# Fitting a nanobody to a greasy, charged helical surface

Nonpolar side chains gain from being hidden from water, while charged ones pay a price for it unless they find a partner. This site mixed both kinds along a pair of helices, so a binder had to cover one without stranding the other. The target was a plasmid stabilization protein from an Acidobacteriota bacterium, and the binder was a 126-residue nanobody. Nothing was measured: every structure and outcome here was computed.

Target sequence: MTRIAVRFHPEAEAEYLEALRWYRERSPMTAVRFEAEFSRSVEKIQQAPERWPRYLGDSRRFLLHQFPFEIVYQSSASLVLVLAVAHGHRRPGYWRGRV

Starting nanobody: EVQLVESGGGLVQPGGSLRLSCAASGRTDSVHLMAWFRQAPGQEREFVAGIGVVFGRTLYADSVRGRFTNSRDNSKNTLYLQMNSLRAEDTAVYYCAALEVTDDDDGQLSVLKLYWGQGTLVTVSS

A model of the two together, with the target as the first chain:
């Protein structure tokens, strides 16, 4: 079984960690559920990087179902690079400088 | 289904150490997260460690940061909690949690199933 590598831009990793801390401070169980859906979402992207909707530029996005976040990423033959873990209220494309 | 068994609890003096274990068995291939929680008498269950493992980082509750170390042995599906510099306030029943994530019938939504162990008691007392 061959899986494409997944890496996170440092600012995308920071966005994920901030979201996780925010949920933990309000409800540890909600944070657990967020982490689980996020983890499954990354796995889905890794399994089929070209399946999910195209977005701005060369990016694609994966919308979480139970949380107001989306995973913005780019892919190549050997790598999925996560550019943002974006809350739904953020401006479209605010992450463009991360490319 | 997933079964979780905690062990390693006991009575220890302030400043002492304990190592908790949580062994997972059953259908563990769809478990996406394992974590530690604790519940002291008269209090709500609180997060201790584990969230954020996806990046190889462990998140800790502020009250245990620097004193507790979370780790996992993937070959045994076992989660460990090394507890150092124990304090009376660490007295609680410690629970292991596992979250199984699958897709629904159509693959449209993630289906979350949460499993808890029976707990292991840690008492820190002089």
């Amino acid at each position: 079984m061959t899986r494409i590598a997944v890496r996170f831009h440092p600012e995308a990793e920071a966005e994920y960690l901030e979201a996780l801390r925010w949920y933990r401070e309000r409800s540890p169980m909600t944070a657990v559920r967020f982490e689980a859906e996020f983890s499954r979402s990354v796995e889905k992207i890794q399994q089929a990087p070209e399946r999910w909707p195209r977005y701005l530029g060369d990016s694609r996005r994966f919308l979480l179902h139970q949380f107001p976040f989306e995973i913005v990423y780019q892919s190549s033959a050997s790598l999925v690079l996560v550019l943002a873990v974006a809350h739904g209220h953020r401006r479209p494309g605010y992450w463009r400088g991360r490319v | 289904e997933v079964q979780l068994v905690e062990s390693g609890g006991g009575l220890v003096q302030p400043g002492g150490s304990l190592r908790l274990s949580c062994a997972a068995s059953g259908r563990t291939d769809s478990v996406h997260l394992m974590a530690w929680f604790r519940q002291a008498p008269g209090q709500e269950r609180e997060f201790v460690a584990g969230i954020g493992v996806v990046f190889g980082r462990t998140l800790y509750a502020d009250s245990v940061r620097g004193r507790f170390t979370n780790s996992r042995d993937n070959s045994k599906n076992t989660l460990y909690l090394q507890m150092n510099s124990l304090r009376a306030e660490d007295t609680a029943v410690y629970y292991c949690a596992a979250l199984e994530v699958t897709d629904d019938d159509d693959g449209q939504l993630s289906v979350l199933k949460l499993y808890w162990g029976q707990g292991t008691l840690v008492t820190v007392s002089s």

Residues are numbered sequentially along each chain, not by an antibody scheme. All changes were in the binder's three loops, CDR1 to CDR3, and each variant was compared with the parent, the best design at that point.

## The loops along the helical face

The first variant, V54S/L99F/D103Q/L109R, had much weaker predicted binding. In the parent, binder D103 formed salt bridges with target R40 and K44, which neutral glutamine could not reproduce. Binder V54, L99 and L109 had also made nonpolar contacts, but the variant could not be placed reliably, so the cause stayed uncertain.

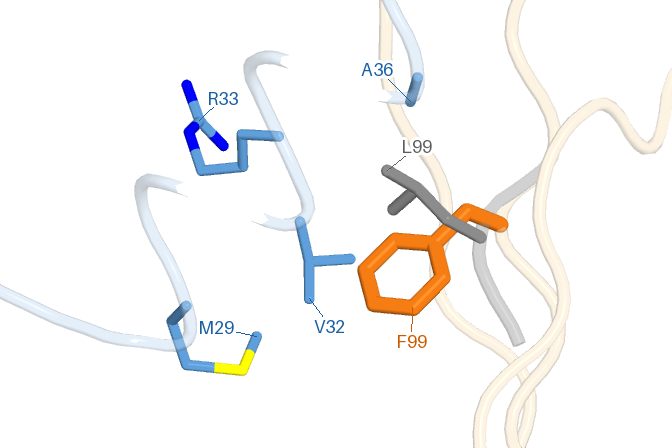
Binder L99F near target M29, V32, R33 and A36, with the old side chain gray, the new one orange and target residues blue. Dashes in these pictures mark polar contacts in a single prediction; the text counts only contacts that most of the models share.

L59A/L99A/D103W/L112Y was strongly disfavored by the calculation, again without a trustworthy pose. The alanines shortened side chains that had reached target L20 and the patch at V32, R33 and A36. Tryptophan removed the charge at binder 103, and any of these losses could have mattered.

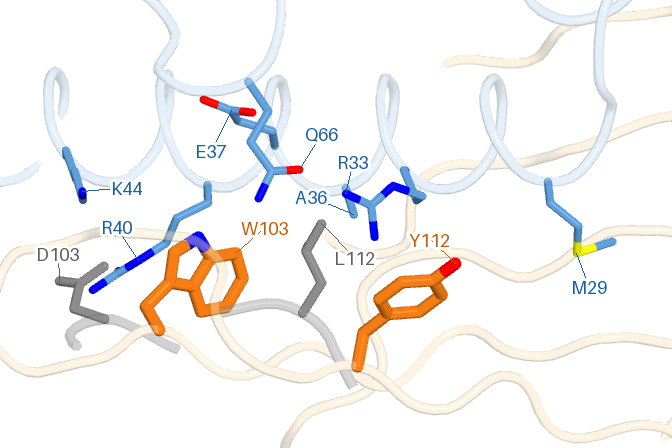
Binder D103W and L112Y near target R33, E37, R40, K44 and Q66.

For G52H/R57K/L112I, the predicted effect was negative. Binder G52 had only grazed target Y16 and E35, and histidine may have needed more room than was there. Lysine kept the charge that had paired with target E13, though the pose was too uncertain to say whether the pairing survived.

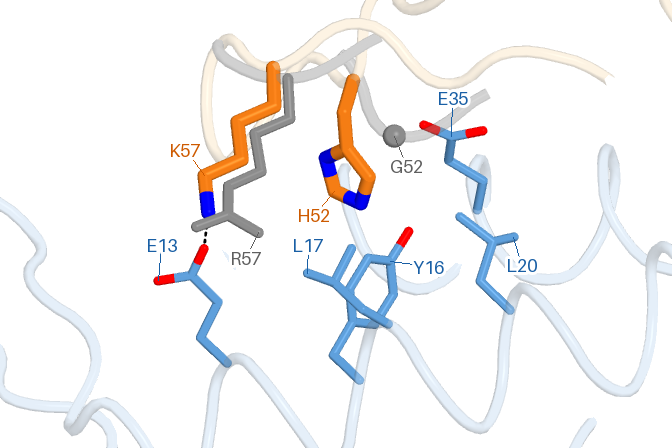
Binder G52H and R57K near target E13, Y16, L17, L20 and E35.

## CDR1 and CDR2 at the target's middle stretch

L33I/G52N/D103Q made predicted binding far weaker. Isoleucine was a modest change beside target V32 and E35, whereas the others filled the space at binder 52 and removed the acid at 103. No dependable structure emerged to separate them.

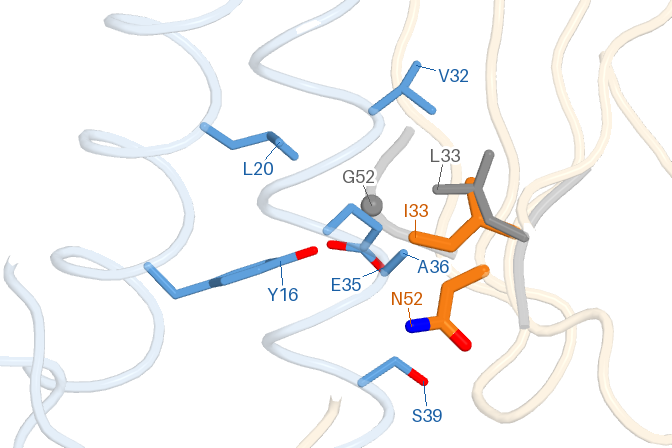
Binder L33I and G52N, laid onto the parent's pose, near target Y16, V32, E35 and A36.

L33W/G52S/L59Y/S110T was disfavored by the calculation. Every change added bulk, including at binder S110, whose backbone hydrogen bond had tied it to target Q66. Crowding was plausible, but the placement remained doubtful.

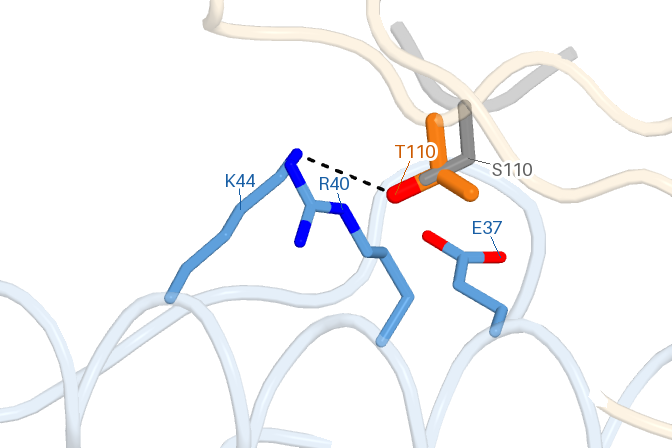
Binder S110T near target E37, R40 and K44.

With H32Q/L33V/V53K/R57V, predicted binding was stronger, and this variant became the parent. Binder Q32 kept histidine's hydrogen bond to target E43 and added bonds to S39 and the R40 backbone, as an amide that both donates and accepts can. Binder V33 extended its contacts to target A36, and K53 formed a salt bridge with target E43.

Binder V57 gave up the salt bridge to target E13 but lay against L17 and L20. Elsewhere, the binder's G52 backbone bonded to target E35, and its D62 paired with target R24. The gain belonged to the set as a whole.

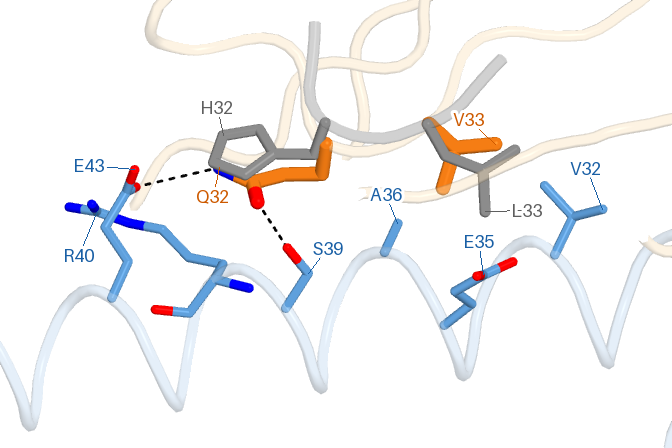
Binder H32Q and L33V near target V32, E35, A36, S39, R40 and E43.

D29E/G52I/V101N had a large negative predicted effect. Binder I52 touched target Y16, L20 and E35, but glycine's backbone hydrogen bond disappeared, as did the salt bridge from binder D62 to target R24. Binder N101 bonded to the target's A36 backbone, while E29 found no lasting partner. The new contacts apparently did not make up for those lost.

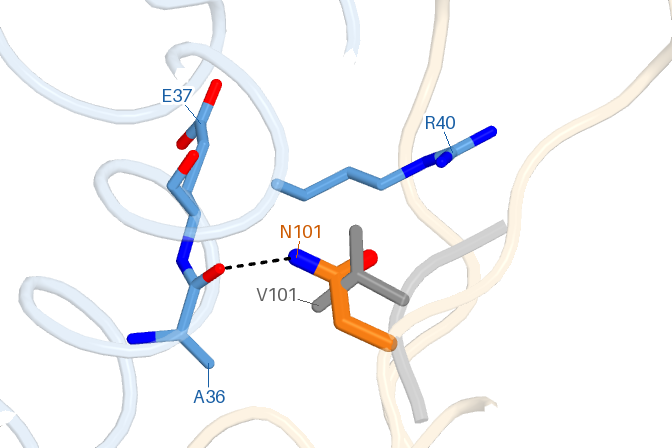
Binder V101N near target A36, E37 and R40.

Q32H/V54I/L99F/D106N left predicted binding about the same, so the parent stayed. Binder F99 added target M29 to its contact with V32, and I54 traded target Y16 for V42. However, binder H32 lacked the bond to the target's R40 backbone, and K53 lost its salt bridge. Binder 106 stayed clear of the target either way. Gains and losses may have cancelled.

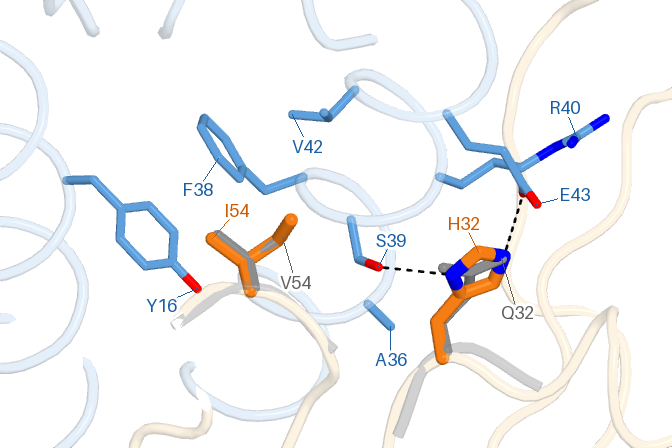
Binder Q32H and V54I near target Y16, F38, S39, R40, V42 and E43.

## CDR3 and the target's basic patch

L99F/L109P was favored by the calculation and was carried forward. Binder F99 again covered target M29 and V32, a nonpolar surface suited to an aromatic ring. Binder 109 moved from target H65 to R40, K44 and F62. Proline may have stiffened the loop while meeting the carbon-rich stalks of those basic residues, though its share was not isolated.

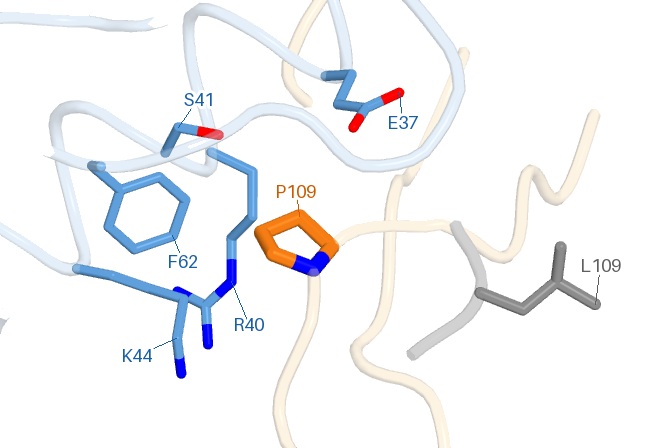
Binder L109P, with the old binder laid onto the new pose, near target E37, R40, K44 and F62.

Predicted binding became much weaker with V33E/F55H/G107D/S110D, and no reliable pose was found. Glutamate put a negative charge where binder V33 had touched target E35, suggesting repulsion. Histidine made binder 55 more polar beside target F8 and Y16, and aspartate replaced G107, whose backbone had bonded to target K44.

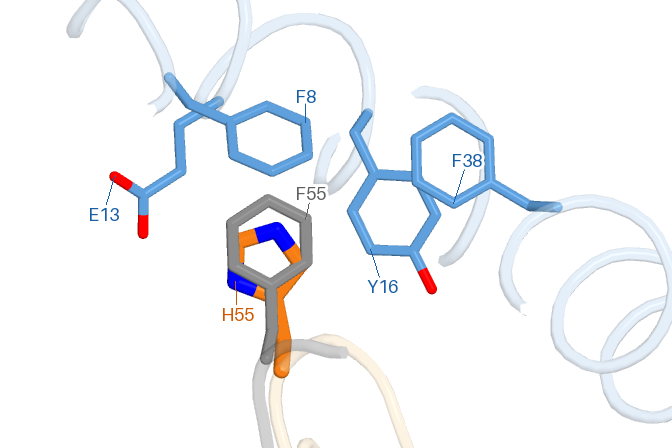
Binder F55H near target F8, E13, Y16 and F38.

K53P/G107R was also heavily disfavored by the calculation. Binder P53 touched target S39 but could not keep the salt bridge to E43. Binder R107 lost the backbone bond to target K44 and sat close to the like-charged target R51. Both changes appeared to worsen the electrostatic match.

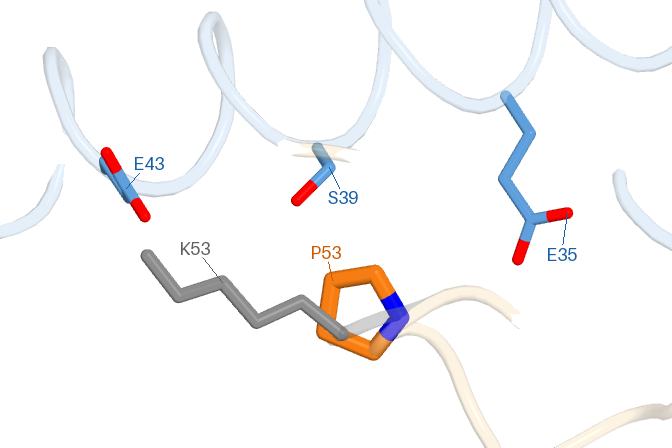
Binder K53P near target E35, S39 and E43.

## CDR2 beside the target's aromatic residues

The predicted effect of V54I/F55M/L112P was positive, making it the new parent. Binder I54 left target F8 and F38 to lie along S39, V42 and E43. Binder M55 kept phenylalanine's contacts with target F8, E13 and Y16 and added F38, perhaps because a flexible chain fitted better among the rings. Binder P112 added target A36 to its contact with R33. The two CDR2 residues seemed to divide the surface between them, but no change was tested alone.

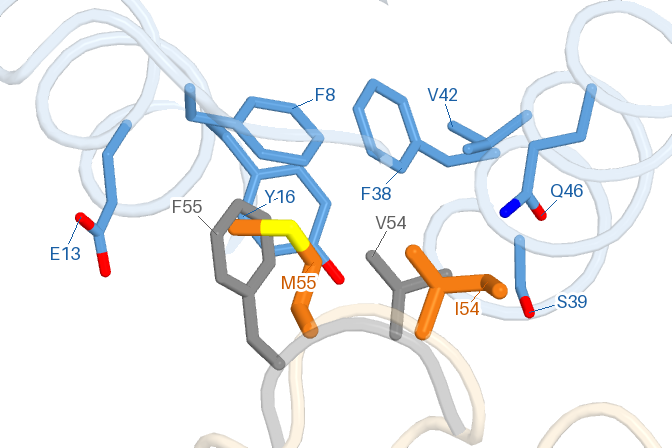
Binder F55M and V54I near target F8, E13, Y16, F38, S39 and V42.

D29E/G52R/Q108R/P109I gave far weaker predicted binding. Binder R52 hydrogen-bonded to target Y16 but lost the backbone bond to E35, and M55 came away from target Y16 and F38. Binder R108 only brushed target H65, and E29 made no lasting contact. Since I109 kept proline's contacts, disruption around CDR2 was a likelier explanation, though loop stiffness could also have mattered.

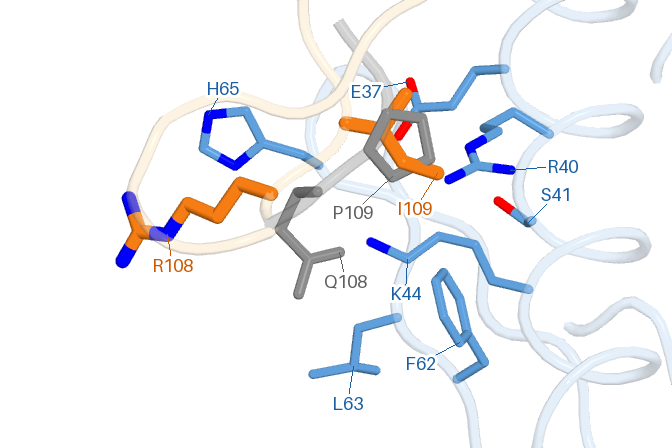
Binder P109I and Q108R near target E37, R40, K44, F62 and H65.

The calculation strongly disfavored G52N/I54F/F99W. Binder N52 likewise exchanged the backbone bond to target E35 for a bond to Y16. Binder F54 reached target Q46, but W99 lost M29, and the binder's framework F47 slipped from target P28 and V32. The larger side chains may have shifted the whole fit.

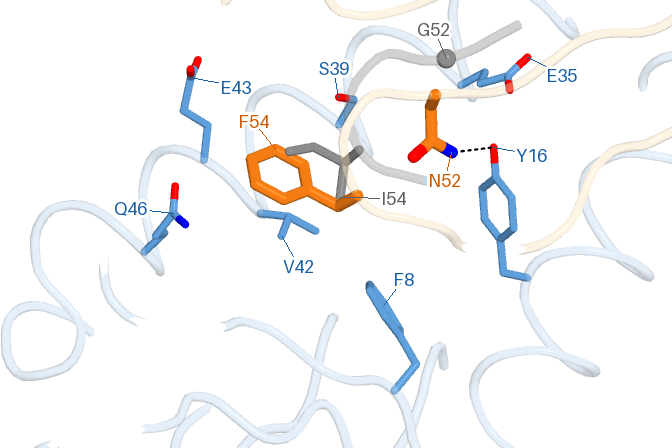
Binder I54F and G52N near target Y16, E35, S39, V42, E43 and Q46.

## The polar rim around the target's R40 and E43

Q32Y/G107W weakened predicted binding. Binder Y32 hydrogen-bonded to target R40 and E43 but no longer to S39. Binder W107 made no stable contact, giving up the backbone bond to target K44, and the bond from binder G52 to target E35 went too.

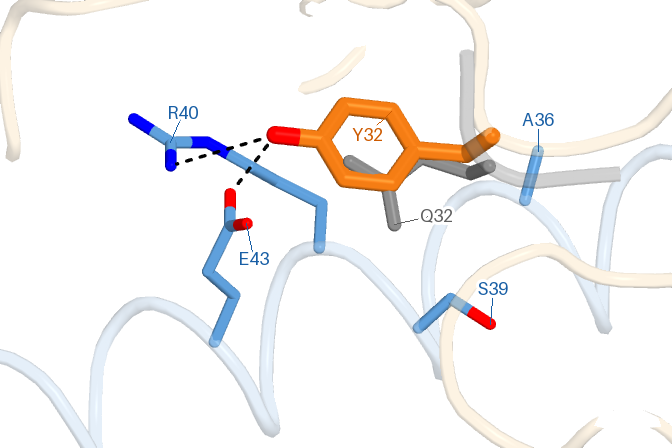
Binder Q32Y near target A36, S39, R40 and E43.

For V33L/F99L/D103T/P109A, the predicted effect was sharply negative. Restoring the leucines cost binder 33 its contact with target A36 and binder 99 its contact with M29. Binder T103 offered target R40 a hydrogen bond in place of the salt bridges, and A109 moved from the basic patch to target H65. Much of CDR3's hold thus changed at once.

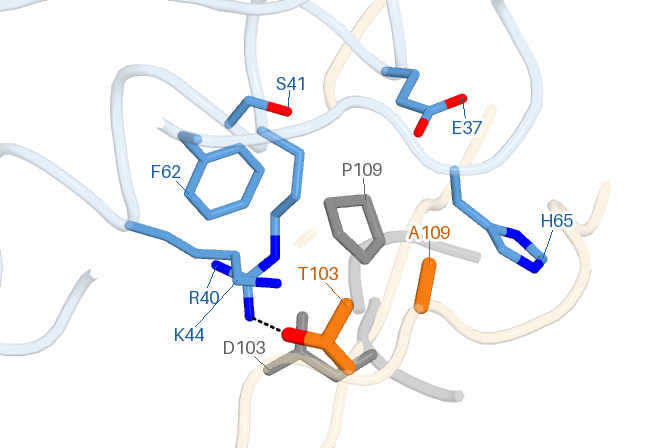
Binder P109A and D103T near target E37, R40, K44, F62 and H65.

I54M/D103P left predicted binding much weaker. Binder M54 kept isoleucine's contacts and added target Q46, whereas P103 retained only a backbone bond to target R40. The binder's framework also lost contact with target P28, M29 and V32. The missing salt bridges were a plausible cause, consistent with the other changes at 103.

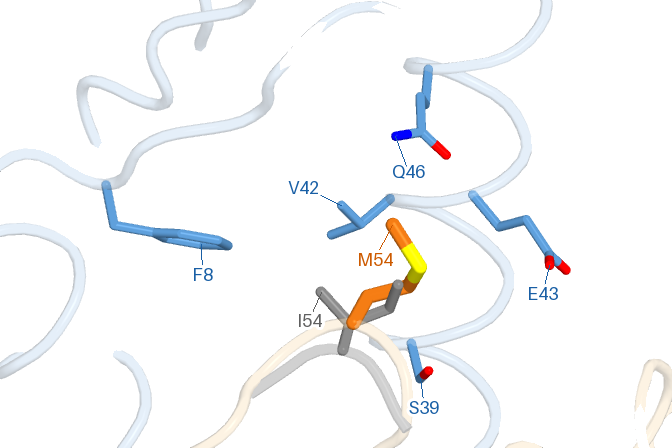
Binder I54M near target F8, S39, V42, E43 and Q46.

D29S/I54L made little difference to predicted binding, and the parent was kept. Binder 29 had hardly touched the target. Binder L54 reached target F8 and F38 while M55 lost F38, suggesting that these neighbors could redistribute their contacts at little cost.

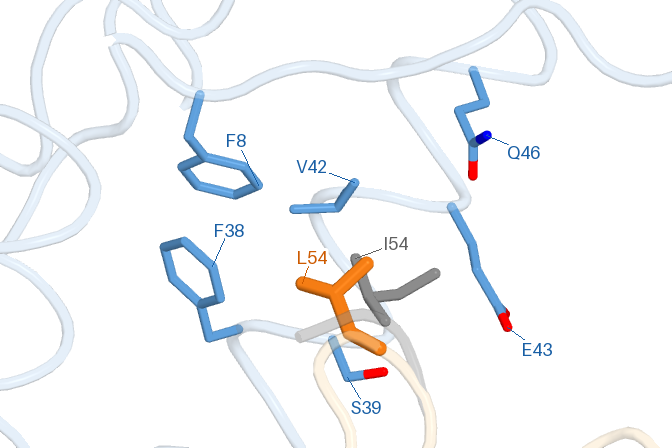
Binder I54L near target F8, F38, S39 and V42.

## The interface as a whole

The best design carried H32Q/L33V/V53K/V54I/F55M/R57V/L99F/L109P/L112P. Its predicted binding was far stronger than that of the start, and its interface was modelled with confidence.

Final nanobody: EVQLVESGGGLVQPGGSLRLSCAASGRTDSVQVMAWFRQAPGQEREFVAGIGKIMGVTLYADSVRGRFTNSRDNSKNTLYLQMNSLRAEDTAVYYCAAFEVTDDDDGQPSVPKLYWGQGTLVTVSS

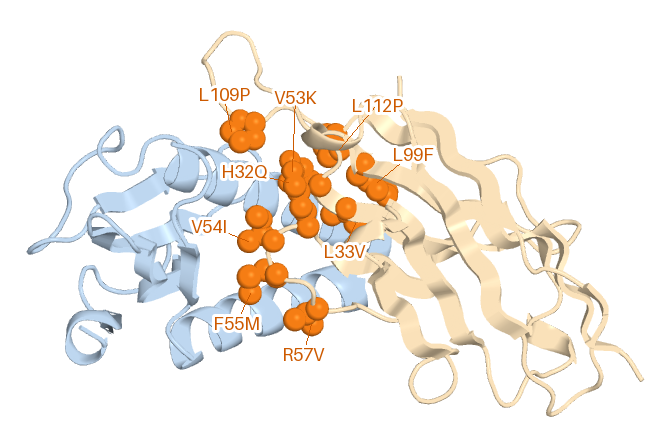
The final complex, with the target pale blue, the binder pale orange and side chains that differ from the start as orange spheres.

Because changes always came in groups, the preferences at single positions are inferences. The predictions favored nonpolar cover from binder F99 and framework F37 and F47 over target P28, M29 and V32, with compact V33 and P112 beside target A36. In CDR2, they favored a branched aliphatic residue at 54 and flexible methionine at 55 against the target's aromatic cluster.

Around that cover, the predictions favored matched polar groups: binder Q32 and K53 at target E43, and an acid at binder 103 facing target R40 and K44, with P109 alongside. They disfavored every variant that removed that acid or replaced binder G52 or G107, whose backbones bonded to target E35 and K44. On this computed evidence, the things to avoid are side chains at those glycines, tryptophan at binder 33 or 99, and new like charges beside target E35 or R51.